User: The target is a DUF4440 domain-containing protein from the Bacteroidota/Chlorobiota group.

Target sequence: MKVFYGSILSFLLTLSSVTYGQQANEEDVGSIDGIITALYDVISGPAGQRDWDRFSSLYKEGANMGTISKAEDGSLRYVSLTPDQYIDRNDEYFKENGFWEEEIGREVFQFGEMATVQTAYKIRSAEDGEVTRRGVNSVQLVYDQNRWWIINIIWNNEREDNSIPEWLLRDTL

Starting binder: ELSKEDQQAIKRMEAFAKKMEKSFEENGDLDKVADSMFQALQSIPADEDTYKEIQKRLMAVLSEFKEKQKQ

Backbone model:
């Protein structure tokens, strides 16, 4: 009789996976702190397969991802991606290379069911390696359907002419 | 068939690959080279087929650097 109930629990977990892309961990989406933590954690690790189901679960349908980069001629460019395009572009890189993105500061601007989060990061290609890059994620969140969702994220890398402001780093000092 | 935009993206990535090689020869810092390649890949506005071709080329260069560092 005891083994019989264990089988029922496994079946329910399998049914949850059938709702692919909408099933999220409560720890990831139950709070602003949870979803920002998951944002970094889901893409961090040694060379290998990332949990793209967990990644996708953080983003509301229609969410935008984007970044600003500097071209060789010094001009700035904005590139926009869907979460699915982010996966398609980065899956092979992460399979062959380590990548760790760690938060080094955060400010949250919440008004009820909406929030803007400025969160600074540092990046390593090896777990015990040197920091190769820093920057800031600008994240917009909504609380809807009893959970938090990312609806927009734009990131910009730190440059010599654009330093991360000290007010964003206070909690890590 | 490649668009003019895609042809320019490939040329920029070829120039970037030469910079990666020079940086690796001068510093031997594979982590910085890998991160620079990752950043360059994030900024490509080309269509997905051209993106994949550029990625394949840069990943091959990075793989060569990894082999050289082990020697």
């Amino acid at each position: 009789m005891k083994v019989f109930y264990g089988s029922i629990l496994s079946f329910l977990l399998t049914l949850s996976s059938v709702t692919y892309g909408q099933q999220a961990n409560e720890e990831d989406v139950g709070s602003i702190d949870g979803i920002i933590t998951a944002l970094y954690d889901v893409i961090s690790g040694p060379a290998g397969q990332r949990d793209w189901d967990r990644f996708s679960s953080l983003y509301k349908e229609g969410a935008n991802m984007g970044t600003i980069s500097k071209a060789e001629d010094g001009s700035l460019r904005y590139v926009s991606l869907t979460p699915d395009q982010y996966i398609d572009r980065n899956d092979e890189y992460f399979k062959e290379n380590g990548f760790w993105e760690e938060e080094i500061g955060r400010e949250v601007f919440q008004f009820g069911e909406m929030a803007t989060v400025q969160t600074a990061y540092k990046i390593r290609s090896a777990e015990d390696g040197e920091v190769t890059r820093r920057g800031v994620n600008s994240v917009q969140l909504v609380y809807d359907q009893n959970r938090w969702w990312i609806i927009n994220i734009i990131w910009n890398n730190e440059r010599e002419d654009n330093s991360i402001p000290e007010w964003l780093l206070r909690d890590t000092l | 068939e490649l668009s003019k935009e895609d042809q320019q993206a490939i040329k920029r990535m070829e120039a970037f690959a030469k910079k990666m090689e020079k940086s690796f020869e001068e510093n031997g810092d594979l982590d910085k080279v890998a991160d620079s390649m990752f950043q360059a890949l994030q900024s490509i506005p080309a269509d997905e087929d051209t993106y994949k071709e550029i990625q394949k080329r840069l990943m091959a260069v990075l793989s060569e650097f990894k082999e050289k560092q082990k020697q």

All structures and outcomes here are computed, not measured by experiment.

Does predicted binding survive p.Tyr51Phe in the binder intact?

Advisor: Yes, and it is predicted to improve. Tyr51, in the binder's third helix, lies against the target's Arg89 and hydrogen-bonds to its backbone. Phenylalanine gives up that bond but keeps the packing, and binder Glu48 now also rests against Arg89. The ring appears to matter more than the hydroxyl. This variant becomes the parent sequence.

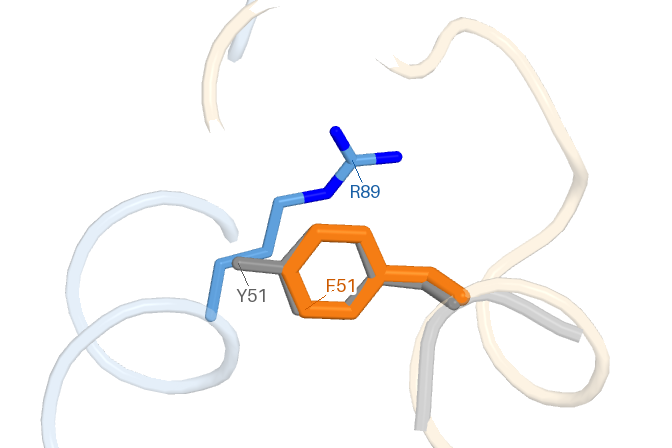
Position 51 with p.Tyr51Phe beside target Arg89, showing the old side chain in gray, the new one in orange and the target in blue. The close-ups each come from a single predicted structure, whose polar contacts are dashed; a bond that most other predictions lack is treated as absent in the text.

User: Which direction does binding move with p.Ile44Tyr?

Advisor: Downward, in the prediction. This binder loop residue hydrogen-bonds to target Arg89 through its backbone, and tyrosine does the same, adding no contact of its own. Elsewhere, binder Arg12 meets target Glu72 and binder Ser43 bonds to target Ser69, but binder Lys19 loses its salt bridge to Glu72. The bulkier ring may shift how the binder sits.

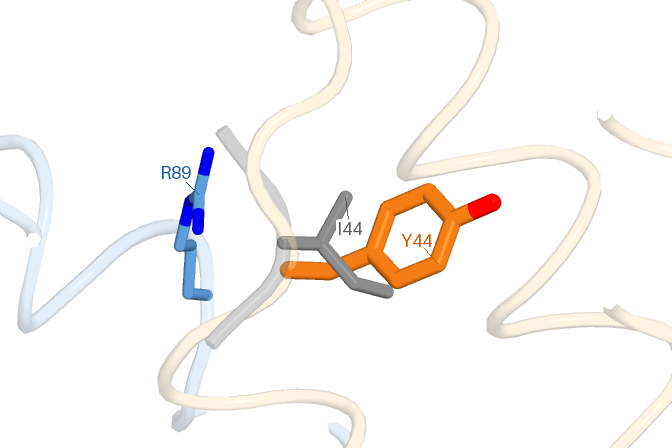
The p.Ile44Tyr substitution near target Arg89.

User: I'm thinking about p.Gln42Val. Is it worth it?

Advisor: Probably not; binding is predicted to fall sharply. Gln42, in the binder's second helix, hydrogen-bonds to target Asn90. With valine, no reliable docking arrangement emerges. Valine cannot make that side-chain bond and is less comfortable in a helix, and either could contribute.

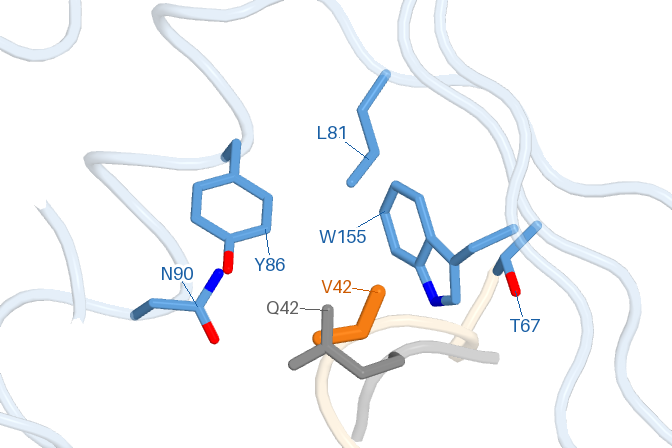
The p.Gln42Val substitution with target Thr67, Leu81, Tyr86, Asn90 and Trp155.

User: Could p.Leu62Ile boost affinity for the target?

Advisor: No, a large drop is expected. Leu62, in the binder's third helix, only grazes target Asn97, yet isoleucine leaves the binder's placement uncertain. So slight a contact doesn't explain the result. Branching closer to the backbone may disturb the binder's own helix packing.

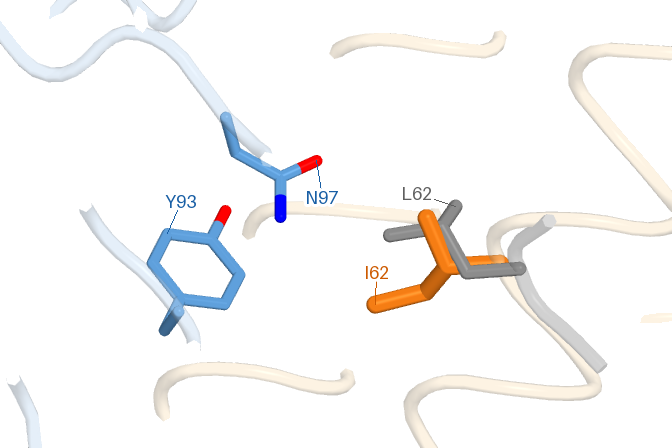
The p.Leu62Ile substitution near target Tyr93 and Asn97.

User: If I left p.Met59Pro off a test panel, would I miss a better binder?

Advisor: No, predicted binding declines steeply. Met59 extends from the binder's third helix to lie against target Tyr93 and Glu96, and the proline variant has no dependable modelled complex. Proline lacks methionine's reach and interrupts helical hydrogen bonding, so it probably harms both the contact and the helix.

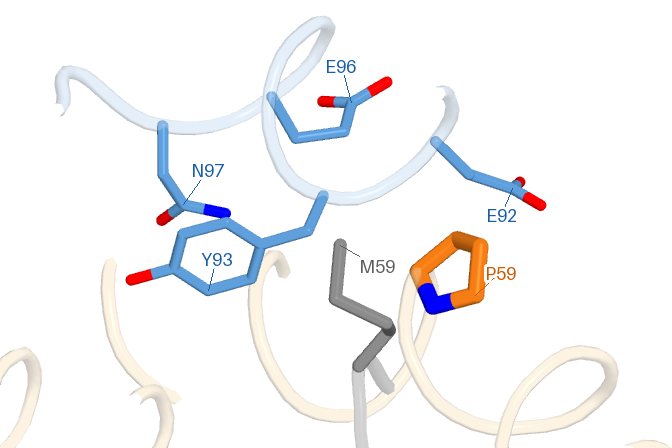
The p.Met59Pro variant laid onto the parent's pose, with target Glu92, Tyr93, Glu96 and Asn97.

User: Does p.Phe38Asp strengthen or weaken the complex?

Advisor: It weakens the modelled complex. Phe38, in the binder's second helix, nestles among target Asn90, Tyr93, Phe94 and Phe99. Aspartate keeps only the Tyr93 contact and forms a salt bridge with target Arg133. The binder also loses Lys19's bridge to target Glu72 and Glu48's packing against target Arg89. A small, charged group seems a poor replacement for a ring in this aromatic patch.

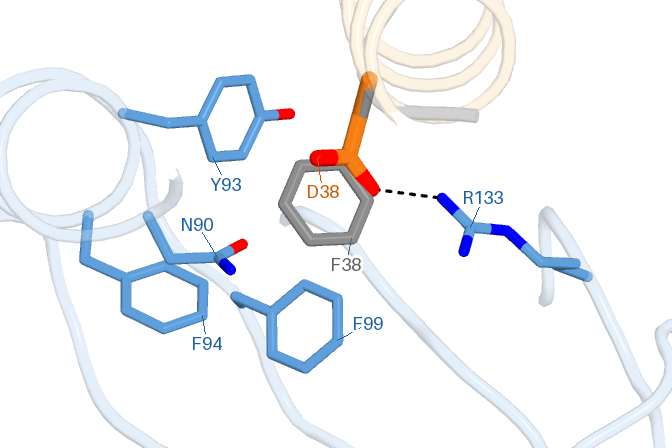
The p.Phe38Asp substitution among target Asn90, Tyr93, Phe94, Phe99 and Arg133.

User: Does binding come through p.Glu48Gln intact?

Advisor: Yes, it is predicted to stay about the same. Glu48, early in the binder's third helix, packs against target Arg89 and forms a salt bridge with it, whereas glutamine makes no lasting target contact. Binder Ala46 also loses its backbone bond to Arg89, but binder Lys52 gains a bridge to target Asp88, which may compensate. The parent sequence keeps Glu48.

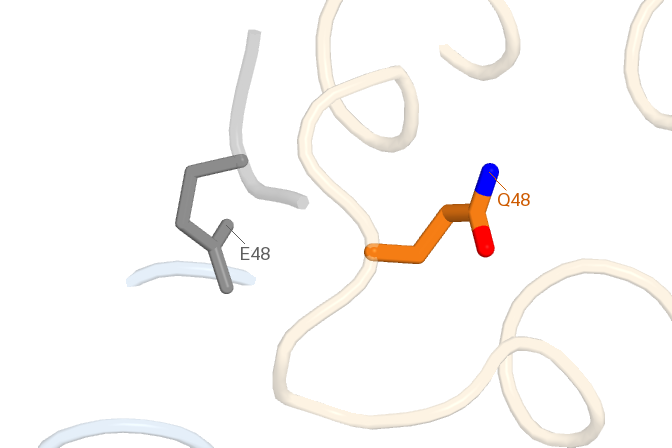
The p.Glu48Gln substitution, with the old binder laid onto the new pose and no target residue close enough to draw.

User: Which way does p.Leu41Tyr move binding?

Advisor: Far downward, by prediction. Leu41, in the binder's second helix, just brushes target Arg89, and with tyrosine the binder finds no convincing position. That marginal contact explains little, though a larger ring with a polar tip might crowd the binder's core or the interface.

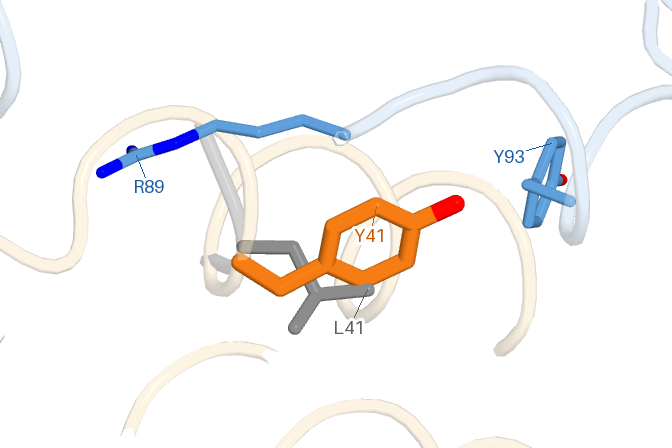
The p.Leu41Tyr substitution near target Arg89 and Tyr93.

User: Is p.Glu48Asn worth considering?

Advisor: Probably not; a large loss of binding is predicted. In place of binder Glu48's packing and salt bridge with target Arg89, there is no trustworthy docking at all. Losing the charge is unlikely to be the whole reason, since glutamine is tolerated. Asparagine is shorter and favors helices less, which may unsettle this end of the third helix.

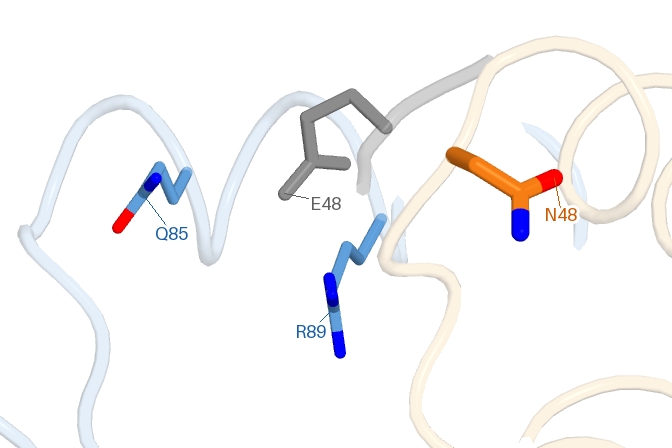
The p.Glu48Asn variant laid onto the parent's pose, with target Gln85 and Arg89.

User: Could p.Ala34Phe raise affinity?

Advisor: No, it is predicted to reduce it. Ala34, in the binder's second helix, hydrogen-bonds through its backbone to target Tyr93. Phenylalanine keeps this bond and adds contact with target Ser125, but binder Lys19 loses its bridge to target Glu72, and binder Glu48 no longer packs against target Arg89. The extra bulk may nudge the binder out of place.

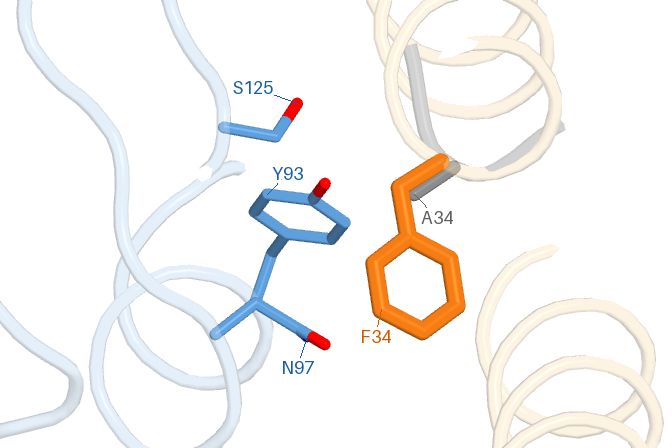
The p.Ala34Phe substitution with target Tyr93, Asn97 and Ser125.

User: Would leaving p.Phe38His off the panel mean missing a better binder?

Advisor: Yes, keep it; it is predicted to bind better. Like phenylalanine, histidine at binder position 38 sits against target Tyr93, Phe94 and Phe99, but it turns the simple contact with target Asn90 into a hydrogen bond. A polar ring seems to suit an aromatic patch with a polar edge. The gain comes despite binder Glu48 losing its packing and bridge with target Arg89. The parent sequence now carries His38 and Phe51.

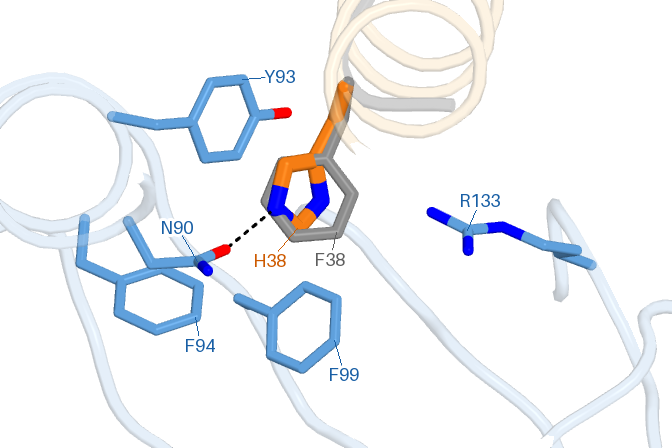
The p.Phe38His substitution among target Asn90, Tyr93, Phe94, Phe99 and Arg133.

User: Does p.Ala34Leu make the complex stronger or weaker?

Advisor: Much weaker, as modelled. Leucine preserves binder Ala34's backbone bond to target Tyr93 and reaches target Ser125, while binder Leu41 gains contact with Tyr93. These additions don't account for the loss. Both larger residues fare worse than alanine, however, suggesting that a small side chain lets the helix seat properly.

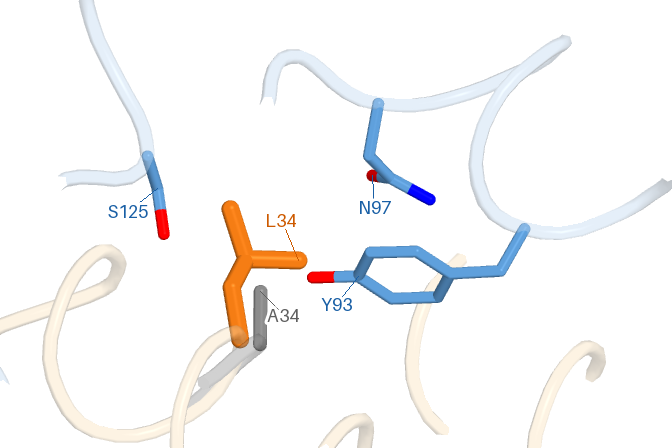
The p.Ala34Leu substitution with target Tyr93, Asn97 and Ser125.

User: Does binding hold up under p.Gln55Glu?

Advisor: No, it is expected to weaken. Gln55, in the binder's third helix, hydrogen-bonds to the backbone of target Arg89. Glutamate merely skims Arg89 and target Glu92, although binder Glu48 regains its bridge to Arg89. The likely trouble is that glutamate cannot donate a hydrogen bond to a backbone carbonyl, and it brings negative charge near Glu92.

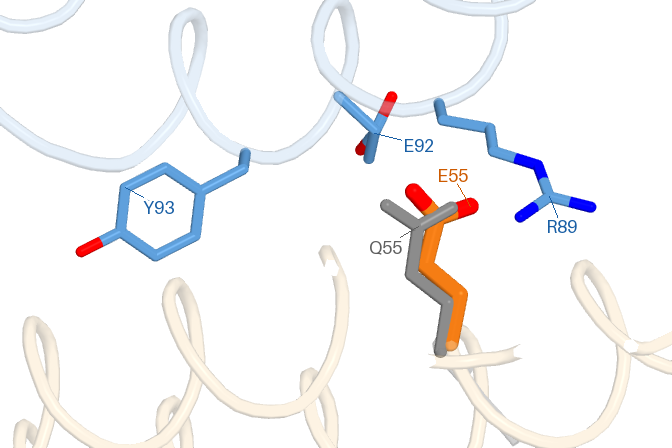
The p.Gln55Glu substitution with target Arg89, Glu92 and Tyr93.

User: Where does binding go with p.Lys66Tyr?

Advisor: The prediction points downward. Lys66, late in the binder's third helix, hydrogen-bonds to target Asn97 and to the backbone of target Glu96. Tyrosine retains only the Asn97 bond. A flexible, positive side chain probably serves both partners better than a rigid ring where this target helix ends.

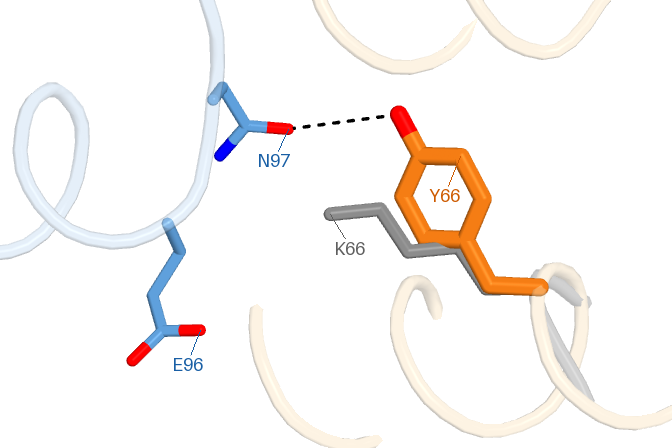
The p.Lys66Tyr substitution beside target Glu96 and Asn97.

User: I'm considering p.Phe51Asp. Is it worthwhile?

Advisor: Probably not; predicted binding drops heavily. Binder Phe51 rests against target Arg89, and with aspartate the complex cannot be modelled with confidence. Although an acid could in principle pair with arginine, this position seems to need the broad surface of a ring.

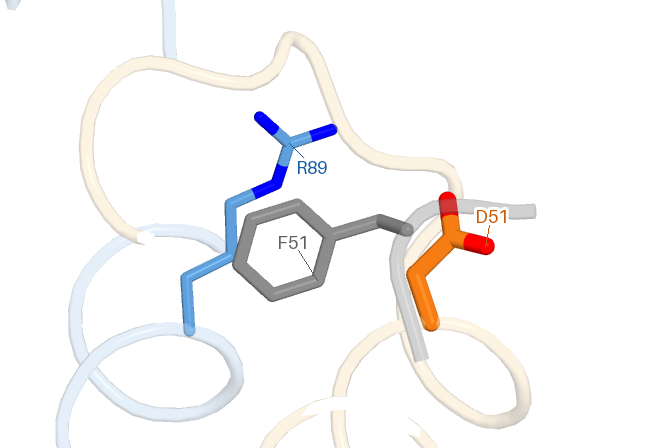
The p.Phe51Asp variant laid onto the parent's pose, with target Arg89.

User: Might p.Phe51Leu increase affinity?

Advisor: No, it is expected to reduce it greatly. Leucine still lies against target Arg89, as phenylalanine does. There are even new backbone-mediated hydrogen bonds, from binder Leu41 and Gln42 to Arg89 and from binder Gln55 to target Asp88, so the contacts alone don't explain the fall. Taken with tyrosine and aspartate, the result suggests that a flat aromatic face matters here, beyond hydrophobicity.

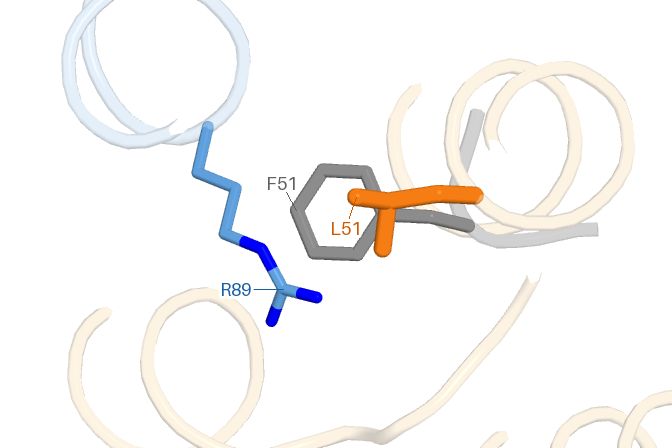
The p.Phe51Leu substitution beside target Arg89.

User: If I skipped p.Arg12Glu, would I pass over a better binder?

Advisor: Yes, its predicted binding is stronger. Arg12, in the binder's first helix, holds a positive charge close to the target's own Arg77. Glutamate replaces that pairing with a salt bridge, and binder Glu48 recovers its bridge to target Arg89. Turning repulsion into attraction is the likely benefit, and Glu12 joins the parent sequence.

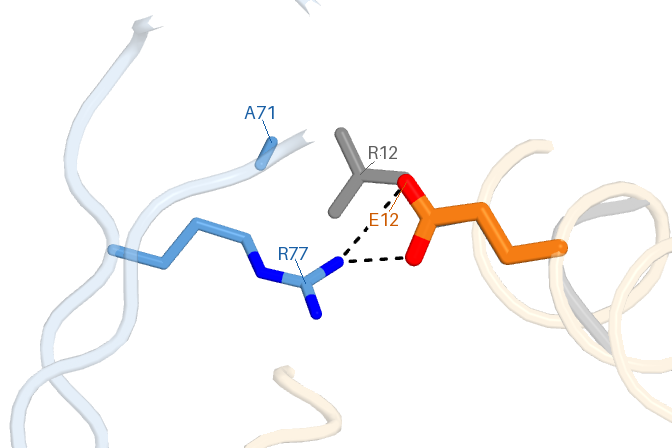
The p.Arg12Glu substitution near target Ala71 and Arg77.

User: Does p.Met59Arg tighten or loosen the complex?

Advisor: It loosens the computed complex considerably. Binder Met59 packs against target Tyr93 and Glu96, while arginine forms salt bridges with target Glu92 and Glu96 and gives up the Tyr93 contact. Exposed salt bridges compete with water and may not repay the lost nonpolar packing. The parent sequence keeps methionine.

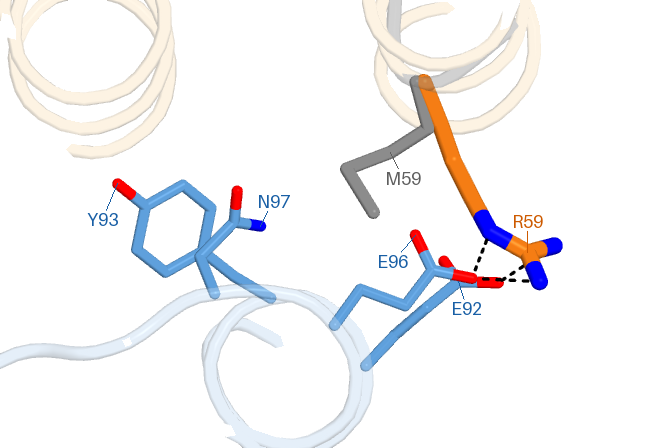
The p.Met59Arg substitution with target Glu92, Tyr93, Glu96 and Asn97.

User: Which design comes out best overall?

Advisor: The one combining p.Arg12Glu, p.Phe38His and p.Tyr51Phe. It is predicted to bind far better than the starting binder, with a confidently modelled interface.

Final binder: ELSKEDQQAIKEMEAFAKKMEKSFEENGDLDKVADSMHQALQSIPADEDTFKEIQKRLMAVLSEFKEKQKQ

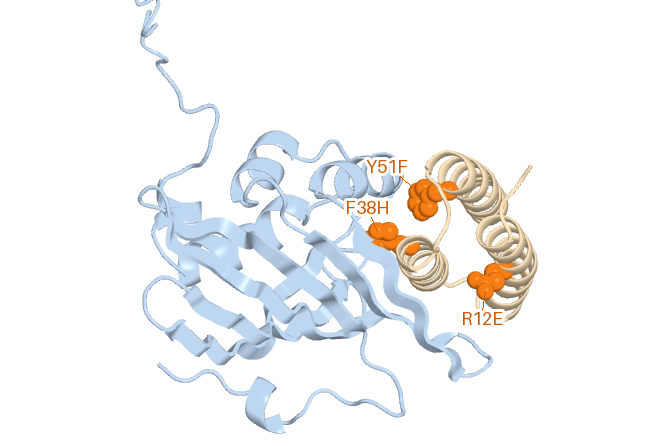
The whole final complex, with the target in pale blue, the binder in pale orange and the side chains that differ from the start as orange spheres.

User: What does this target want from a binder?

Advisor: The predictions favor a binder that grips the target helix carrying Arg89, Asn90 and Tyr93. Against Arg89, they favor an aromatic ring at binder position 51, preferably phenylalanine, and a hydrogen-bond donor such as glutamine at 55, alongside backbone bonds from the binder's loop at 44 and 46. For the target's Tyr93, Phe94 and Phe99 patch, they favor histidine at binder position 38, which in the final model also bonds to target Asn90 and Arg133. Binder position 34 does best small, and 59 with methionine's nonpolar reach.

Around the edges, the predictions favor an acid at binder position 12 facing target Arg77 and lysine at 66 for target Glu96 and Asn97. Binder Lys19 and Asp35 also pair with target Glu72 and Arg133, respectively, though neither is varied here. Binder position 48 accepts glutamate or glutamine, but not asparagine.

The predictions argue against bulk at binder positions 34, 41 and 44, proline at 59, and replacing Gln42 or Leu62 with residues that branch near the backbone. They also disfavor trading packing for charge at 38, 51 or 59, even where a new salt bridge forms.